Designing a minibinder against HupH

The target was the hydrogenase expression protein HupH from Hyphomicrobiales, possibly just one domain of it.

Target sequence: MAPPFGAGRVQSVKVLLLNGNTTRAVTDRMVAAVRQDCLPDVQIVGVTAAFGEPYVASRAAAAVATHAALDAVRTEVAQGQQAGEAPSDVCFYACFGEPGIDAIRAEMPFPVVGMAEGAILTALQMGERFSILTVGEAWPGMLRDHLRRLDLMGRCAGIGVVPGAALSLAGDRAEGARAVLEAATRALEAQAPDVLIVAGAALAGYGRDLAGRLPVPVVDSLFAGFEQSLALGRLARGMRG

Starting binder, 72 residues: SFLEELREYLRRFAATENPTKAQMGSVEGMLFEAAWFLREAEDPDSEENRELREVVARLEAQLERAEEEAAR

Predicted complex (target, then binder):
């Protein structure tokens, strides 16, 4: 007698971790970071944009990243098919602001999770209004554009910025955490959110350093987006099977 | 490696006259990534980490000059 379908079995997931920036070492770092927190049978393939900027920090760079990210996913899917690899279950677009995600979704046969989108959806399950803490002065305007596209401006209490010099000059983790805490505190005082999102790979891990030191929950966008990718990959596969 | 990618970026940025706000933002982003690599290094005293700190310092100096010029 065959065992019942779906009786408590959890299947492994293959995740494409997509970096819209051209810096391969950052892709490798993000893969390594999420690898530490997931089961060994989860397969993660890092994919890095072949052209554009090493760090997307302008609308012009984001426009290039739209094309470069789609090209990178197309190339990886084609290479995997040629090599006889199992198809990917989900793409995690690990670039906060996920420029061009709608084009990738329209073309790919698997779901696509955006880093900003995943963090926001997590925050919405934790409180009424969220703030986003980002690095650099270019991103607040682009993030507001992204929130408008998602029709979520009404749930955003504001965007805070970690000053470039303060974080770049930090010589160790404690100094970095202090710089992030100072910026987070200013954002919370000005914006009074229910939840704080720590945006992007550059701030990954500081959510743990800030835990218990702020009056609101802190969502780390890299880990939140990756966990949602695992869940959606499993769910989507099960819905087709 | 990140060190190799950062060295290439330093060469390009140092050679740029009147960098745009976008270019300065990209440098800031790379410095945040570099701070991560330095903080999380398994051997913080390795030759690679020493070299990375040197490249970071030079890139920080270049960014600071660019920010001062842009403020004029």
């Amino acid at each position: 007698m065959a065992p019942p379908f779906g009786a408590g079995r959890v299947q492994s997931v293959k995740v494409l971790l997509l970096n819209g920036n051209t810096t391969r070492a950052v892709t490798d770092r993000m893969v390594a970071a999420v690898r530490q927190d997931c089961l060994p049978d989860v397969q993660i393939v890092g994919v890095t944009a072949a052209f554009g900027e090493p760090y997307v920090a302008s609308r012009a760079a984001a426009a290039v990243a739209t094309h470069a990210a789609l090209d990178a996913v197309r190339t990886e899917v084609a290479q995997g098919q040629q090599a006889g690899e199992a198809p990917s279950d989900v793409c995690f677009y690990a670039c906060f602001g996920e420029p061009g995600i709608d084009a990738i979704r329209a073309e790919m046969p698997f779901p696509v999770v955006g880093m900003a989108e995943g963090a926001i959806l997590t925050a919405l399950q934790m409180g009424e209004r969220f703030s986003i803490l980002t690095v650099g002065e270019a991103w607040p305007g682009m993030l507001r554009d992204h929130l408008r596209r998602l029709d979520l401006m009404g749930r955003c209490a504001g965007i805070g910025v970690v000053p470039g010099a303060a974080l770049s000059l930090a010589g160790d983790r404690a100094e970095g955490a202090r710089a992030v805490l100072e910026a987070a505190t200013r954002a919370l005082e000005a914006q009074a959110p229910d939840v704080l999102i720590v945006a992007g790979a550059a701030l990954a891990g500081y959510g743990r350093d800030l835990a218990g030191r702020l009056p609101v929950p802190v969502v780390d966008s890299l880990f939140a987006g990756f966990e949602q990718s695992l869940a959606l990959g499993r769910l989507a596969r099960g819905m087709r099977g | 490696s990140f060190l190799e990618e950062l060295r290439e970026y330093l060469r390009r940025f140092a050679a740029t006259e009147n960098p745009t706000k976008a270019q300065m933002g990209s440098v800031e982003g790379m410095l945040f990534e570099a701070a991560w690599f330095l903080r999380e290094a398994e051997d913080p005293d390795s030759e690679e980490n020493r070299e990375l700190r040197e490249v970071v310092a030079r890139l920080e100096a270049q960014l600071e000059r660019a920010e001062e010029e842009a403020a004029r």

The site on HupH combined helices and loops. It offered nonpolar surface at V26, P54, Y55, V135 and A201 to A204, positive charge at R29 and R173, and negative charge at E53 and E137. All structures and binding outcomes here were computed, and none was measured. Each variant was compared with its parent sequence, the best design up to that point.

1. When the binder took on S to E at position 26, its predicted engagement with the target was preserved. In binder helix 2, serine had hydrogen-bonded to the backbone of target Y55. Glutamate instead lay against target E53 and A57, where charge repulsion may have offset the added packing. The parent sequence stayed.

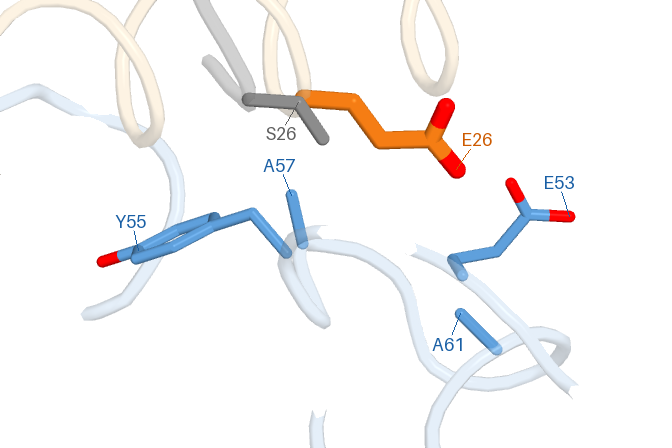
S to E at position 26 beside target E53, Y55 and A57, with the old side chain gray, the new one orange and target residues blue. Here and below, any dashes link polar atoms that lie close in one sampled model; the description keeps to bonds found in a majority of the models.

2. Swapping in E to D at position 40 and Q to E at position 62 made a stronger predicted binder. On helix 2, E40 had formed a salt bridge with target R173, while the shorter aspartate paired with R29 as well. Position 62, on helix 3, made no steady target contact either way, so D40 was the likelier cause, though it was not isolated. Both mutations were carried forward.

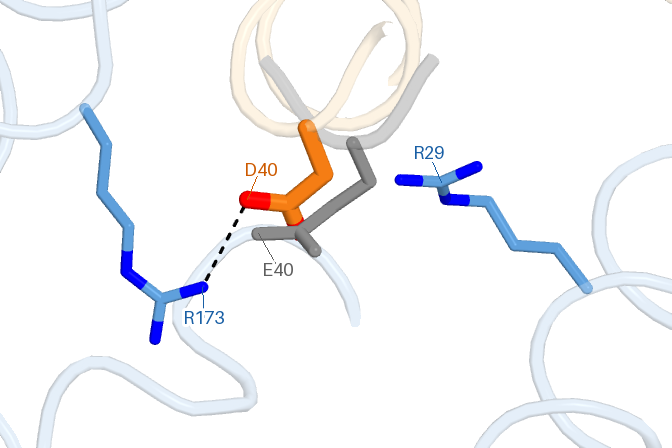
E to D at position 40, with target R29 and R173.

3. Given A to E at position 22, the binder was predicted to bind worse. This helix 2 alanine had only grazed target E53 and S58. Glutamate settled against S58, while binder S26 lost its packing on E53. Another acid near E53 may have been unwelcome, and alanine was kept.

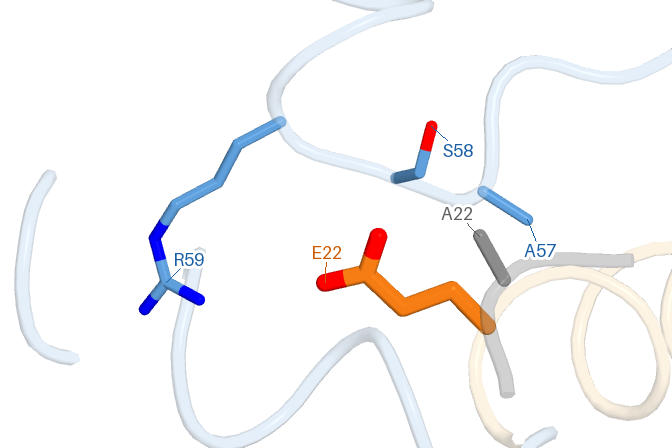
A to E at position 22 near target A57, S58 and R59, with the old binder laid onto the new pose.

4. The binder bearing Y to F at position 9 and W to F at position 36 was modelled to engage less tightly than the parent sequence. On helix 1, either ring at position 9 rested on target P54. On helix 2, W36 had spanned target R29, M30, A201 and A204, with a backbone hydrogen bond to R29, whereas phenylalanine kept only the R29 packing. The smaller ring probably filled this space poorly. Neither mutation was retained.

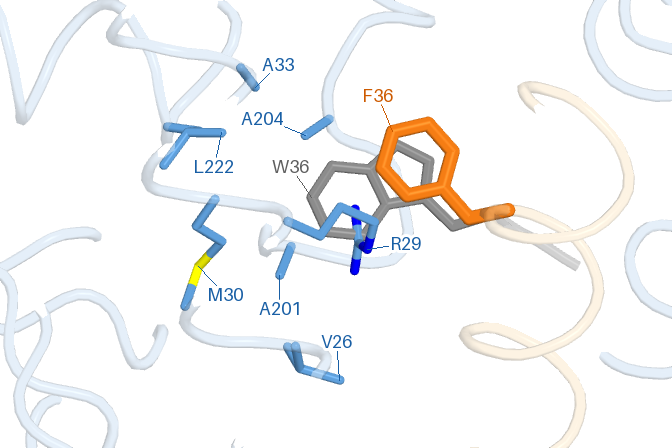
W to F at position 36, with target R29, M30, A201 and A204.

5. With M to F at position 30 and F to W at position 32, predicted recognition of the target deteriorated. Both helix 2 positions kept their target partners: T23 and P54 for the first, and V135, G136 and G164 for the second. Binder S26 slipped off target P54. The extra bulk reached nothing new and may have disturbed the fit, and the pair was discarded.

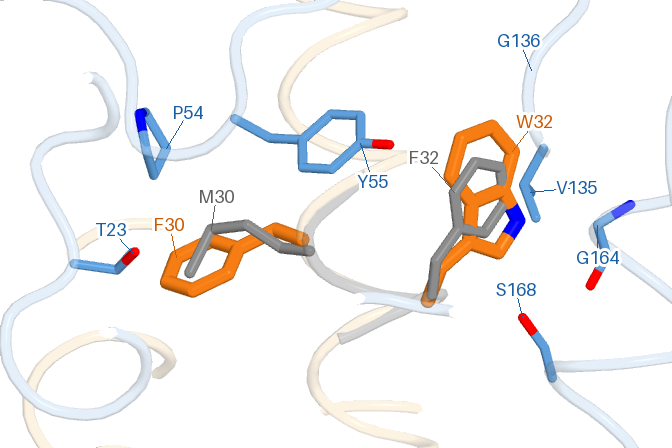
M to F at position 30 and F to W at position 32, with target T23, P54, V135, G136 and G164.

6. The variant with E to Y at position 5 was one to drop, with far worse predicted binding. From helix 1, glutamate had touched target T23 and hydrogen-bonded to the backbone of R24 and A25. Carboxylates suit the exposed amides at the start of a helix, so an anchor was plausibly lost. The tyrosine variant could not be placed reliably, leaving its contacts unknown.

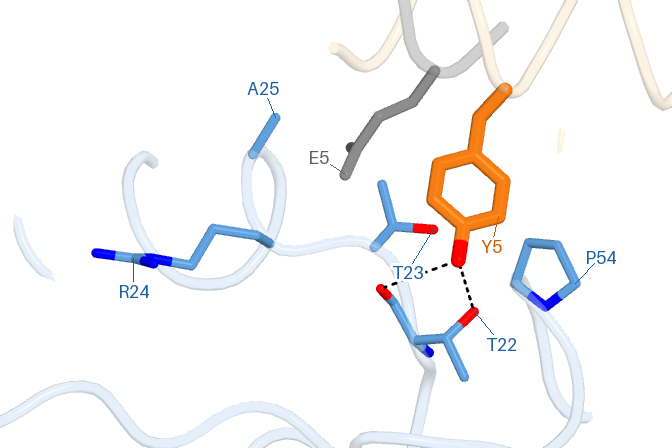
E to Y at position 5, with target T23, R24 and A25.

7. When the binder took on E to Y at position 33, its predicted engagement was enhanced. Like glutamate, tyrosine packed from helix 2 against target V26 and Y55, but it also hydrogen-bonded to N21. A ring with a polar tip seemed to suit this partly nonpolar patch. Y33 joined the parent sequence.

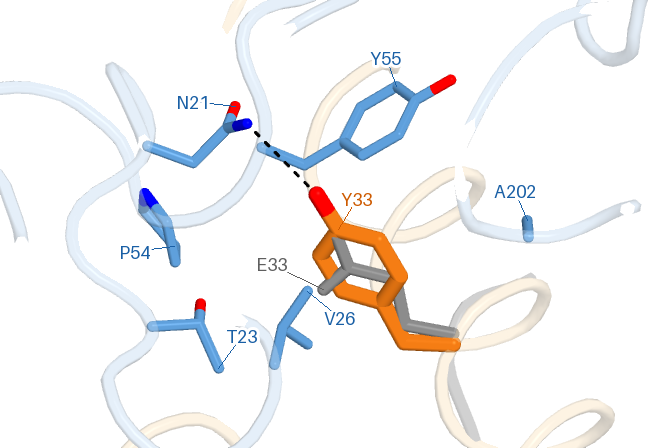
E to Y at position 33, with target N21, V26 and Y55.

8. Swapping in F to R at position 32 left a weaker predicted binder. Phenylalanine had covered target V135 and G136, but arginine reached only V135. A flexible, charged side chain was probably a poor cover for this loop, and a new hydrogen bond from binder R39 to target Y206 did not compensate. F32 stayed.

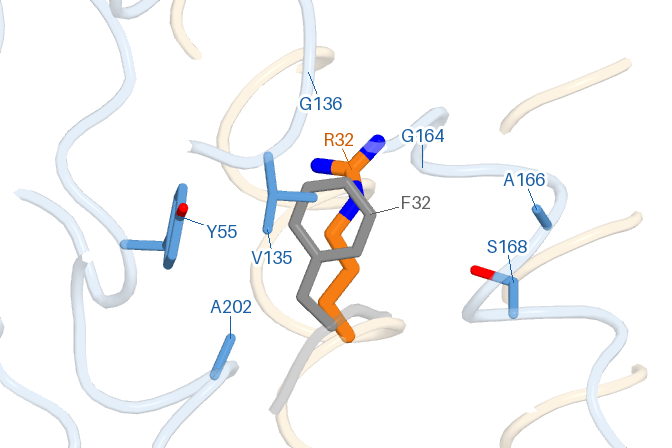
F to R at position 32, with target V135 and G136.

9. Given W to K at position 36 and F to Y at position 37, the binder was expected to bind far worse. Lysine contacted target A204 and hydrogen-bonded to its backbone, but gave up tryptophan's broad packing and brought positive charge near R29. Next door, tyrosine kept target R29 but lost A25 and V26. Binder Y33 also lost its bond to target N21. Either mutation could have contributed, and both were dropped.

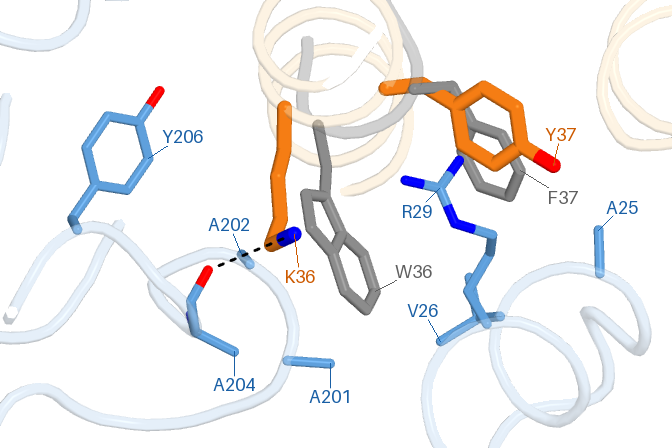
W to K at position 36 and F to Y at position 37, with target A25, V26, R29 and A204.

10. The binder bearing Y to L at position 33 and E to A at position 64 was predicted to engage less tightly than the parent sequence. Leucine held on to target V26 and Y55 and added A202, but could not hydrogen-bond to N21. That loss was the likelier explanation, since position 64, on helix 3, had no lasting target contact in either form. Neither mutation was kept.

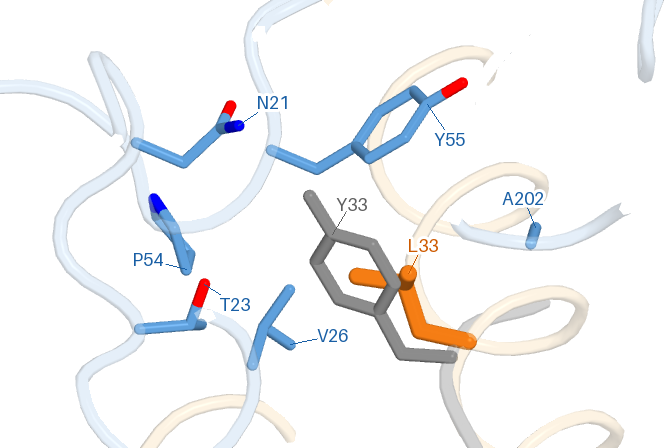
Y to L at position 33, with target N21, V26, Y55 and A202.

11. With Y to V at position 33, computed recognition deteriorated sharply. Valine still touched target V26 and Y55, but the N21 bond vanished, as did the bond from binder R39 to the backbone of target A202. Its short reach and lower helix propensity may explain why it fared worse than the leucine variant. Y33 remained.

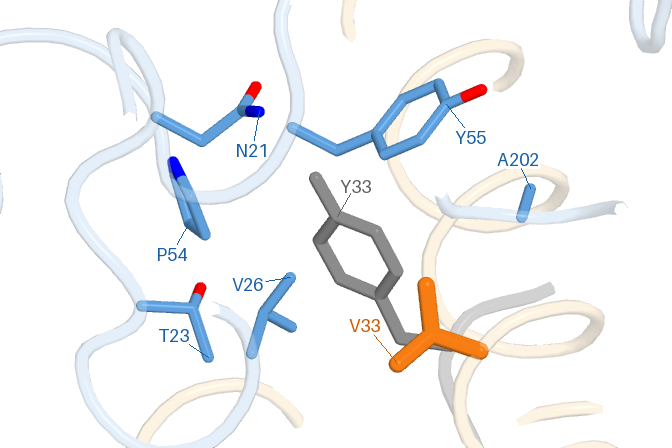
Y to V at position 33, with target N21, V26 and Y55.

12. The variant with S to G at position 26 and F to D at position 37 was a discard, predicted to bind far worse. Glycine gave up serine's hydrogen bonds to target E53 and the Y55 backbone. Aspartate gained a salt bridge with target R29 but abandoned A25 and V26, and binder E5 lost its hold on target T23 to A25. Lost nonpolar packing and a more flexible helix were both plausible causes.

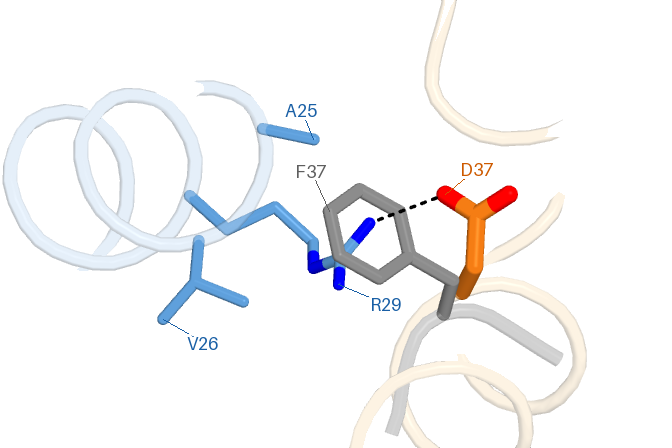
F to D at position 37, with target A25, V26 and R29.

13. When the binder took on L to E at position 38, its predicted engagement was impaired. This helix 2 leucine had rested against target A170 and G171, whereas glutamate met L169. Binder D40 also lost its salt bridge with target R173, suggesting that the new acid unsettled the neighbouring charge pairing. Leucine was retained.

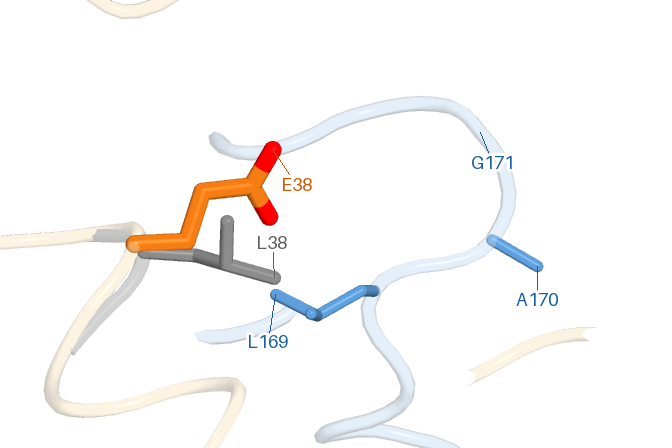
L to E at position 38, with target L169, A170 and G171.

14. Swapping in G to N at position 25, S to E at position 26 and E to R at position 60 gave a stronger predicted binder. On helix 2, glycine had brushed target Y55 and A57, while asparagine brushed A57, E137 and A138. Binder E26 traded serine's hydrogen bonds for packing on target P54 and the like-charged E53. On helix 3, R60 newly skimmed target S168 and L169, and elsewhere binder R39 bonded to target Y206. These contacts singled out no cause, and E26 alone had been neutral in an earlier parent. All three were carried forward.

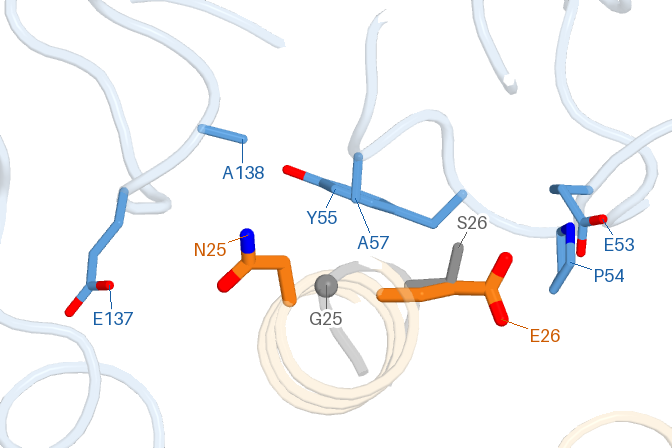
G to N at position 25 and S to E at position 26, with target E53, P54, A57, E137 and A138.

15. Given E to P at position 17 and T to S at position 20, the binder was predicted to bind about the same. Both positions lay in a binder loop without steady target contact before or after, which fitted the result. The parent sequence stood.

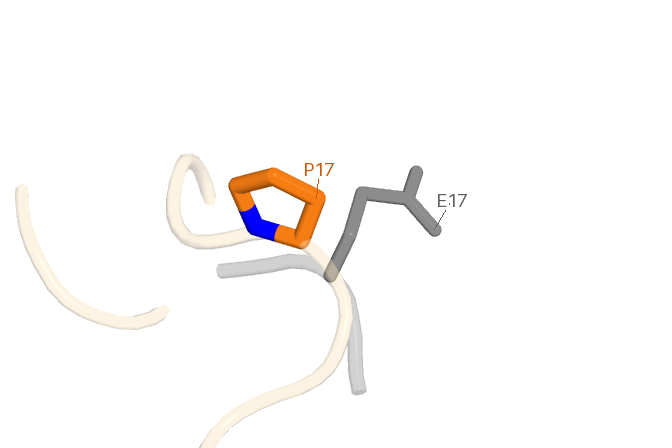
E to P at position 17, with no target residue close enough to be drawn.

The best design was variant 14, which had a confidently modelled interface and far better predicted binding than the start. It carried N25, E26, Y33, D40, R60 and E62.

Final sequence: SFLEELREYLRRFAATENPTKAQMNEVEGMLFYAAWFLRDAEDPDSEENRELREVVARLRAELERAEEEAAR

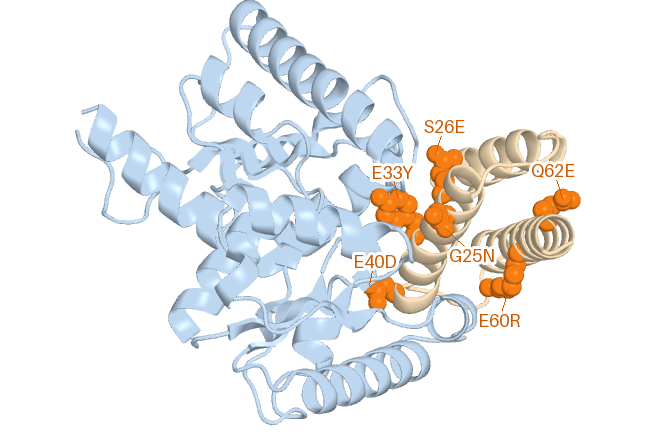
The final complex, with the target pale blue, the binder pale orange and side chains that differ from the start as orange spheres.

Overall, the predictions favored an aromatic face on binder helix 2: F32 over target V135 and G136, Y33 reaching target N21, W36 spanning target R29, M30, A201 and A204, and F37 on target A25 and V26. Around it they favored acids at position 5, for the target backbone at R24 and A25, and at position 40, for target R29 and R173. Binder Y9 and M30 covered target P54, while R39 supplied hydrogen bonds around target Y206. The predictions disfavored aliphatic residues at binder position 33, arginine at 32, tyrosine at 5 and glutamate at 22 or 38. On the less direct evidence of paired mutations, they also argued against enlarging 30 and 32, shrinking or charging 36, and making 37 more polar.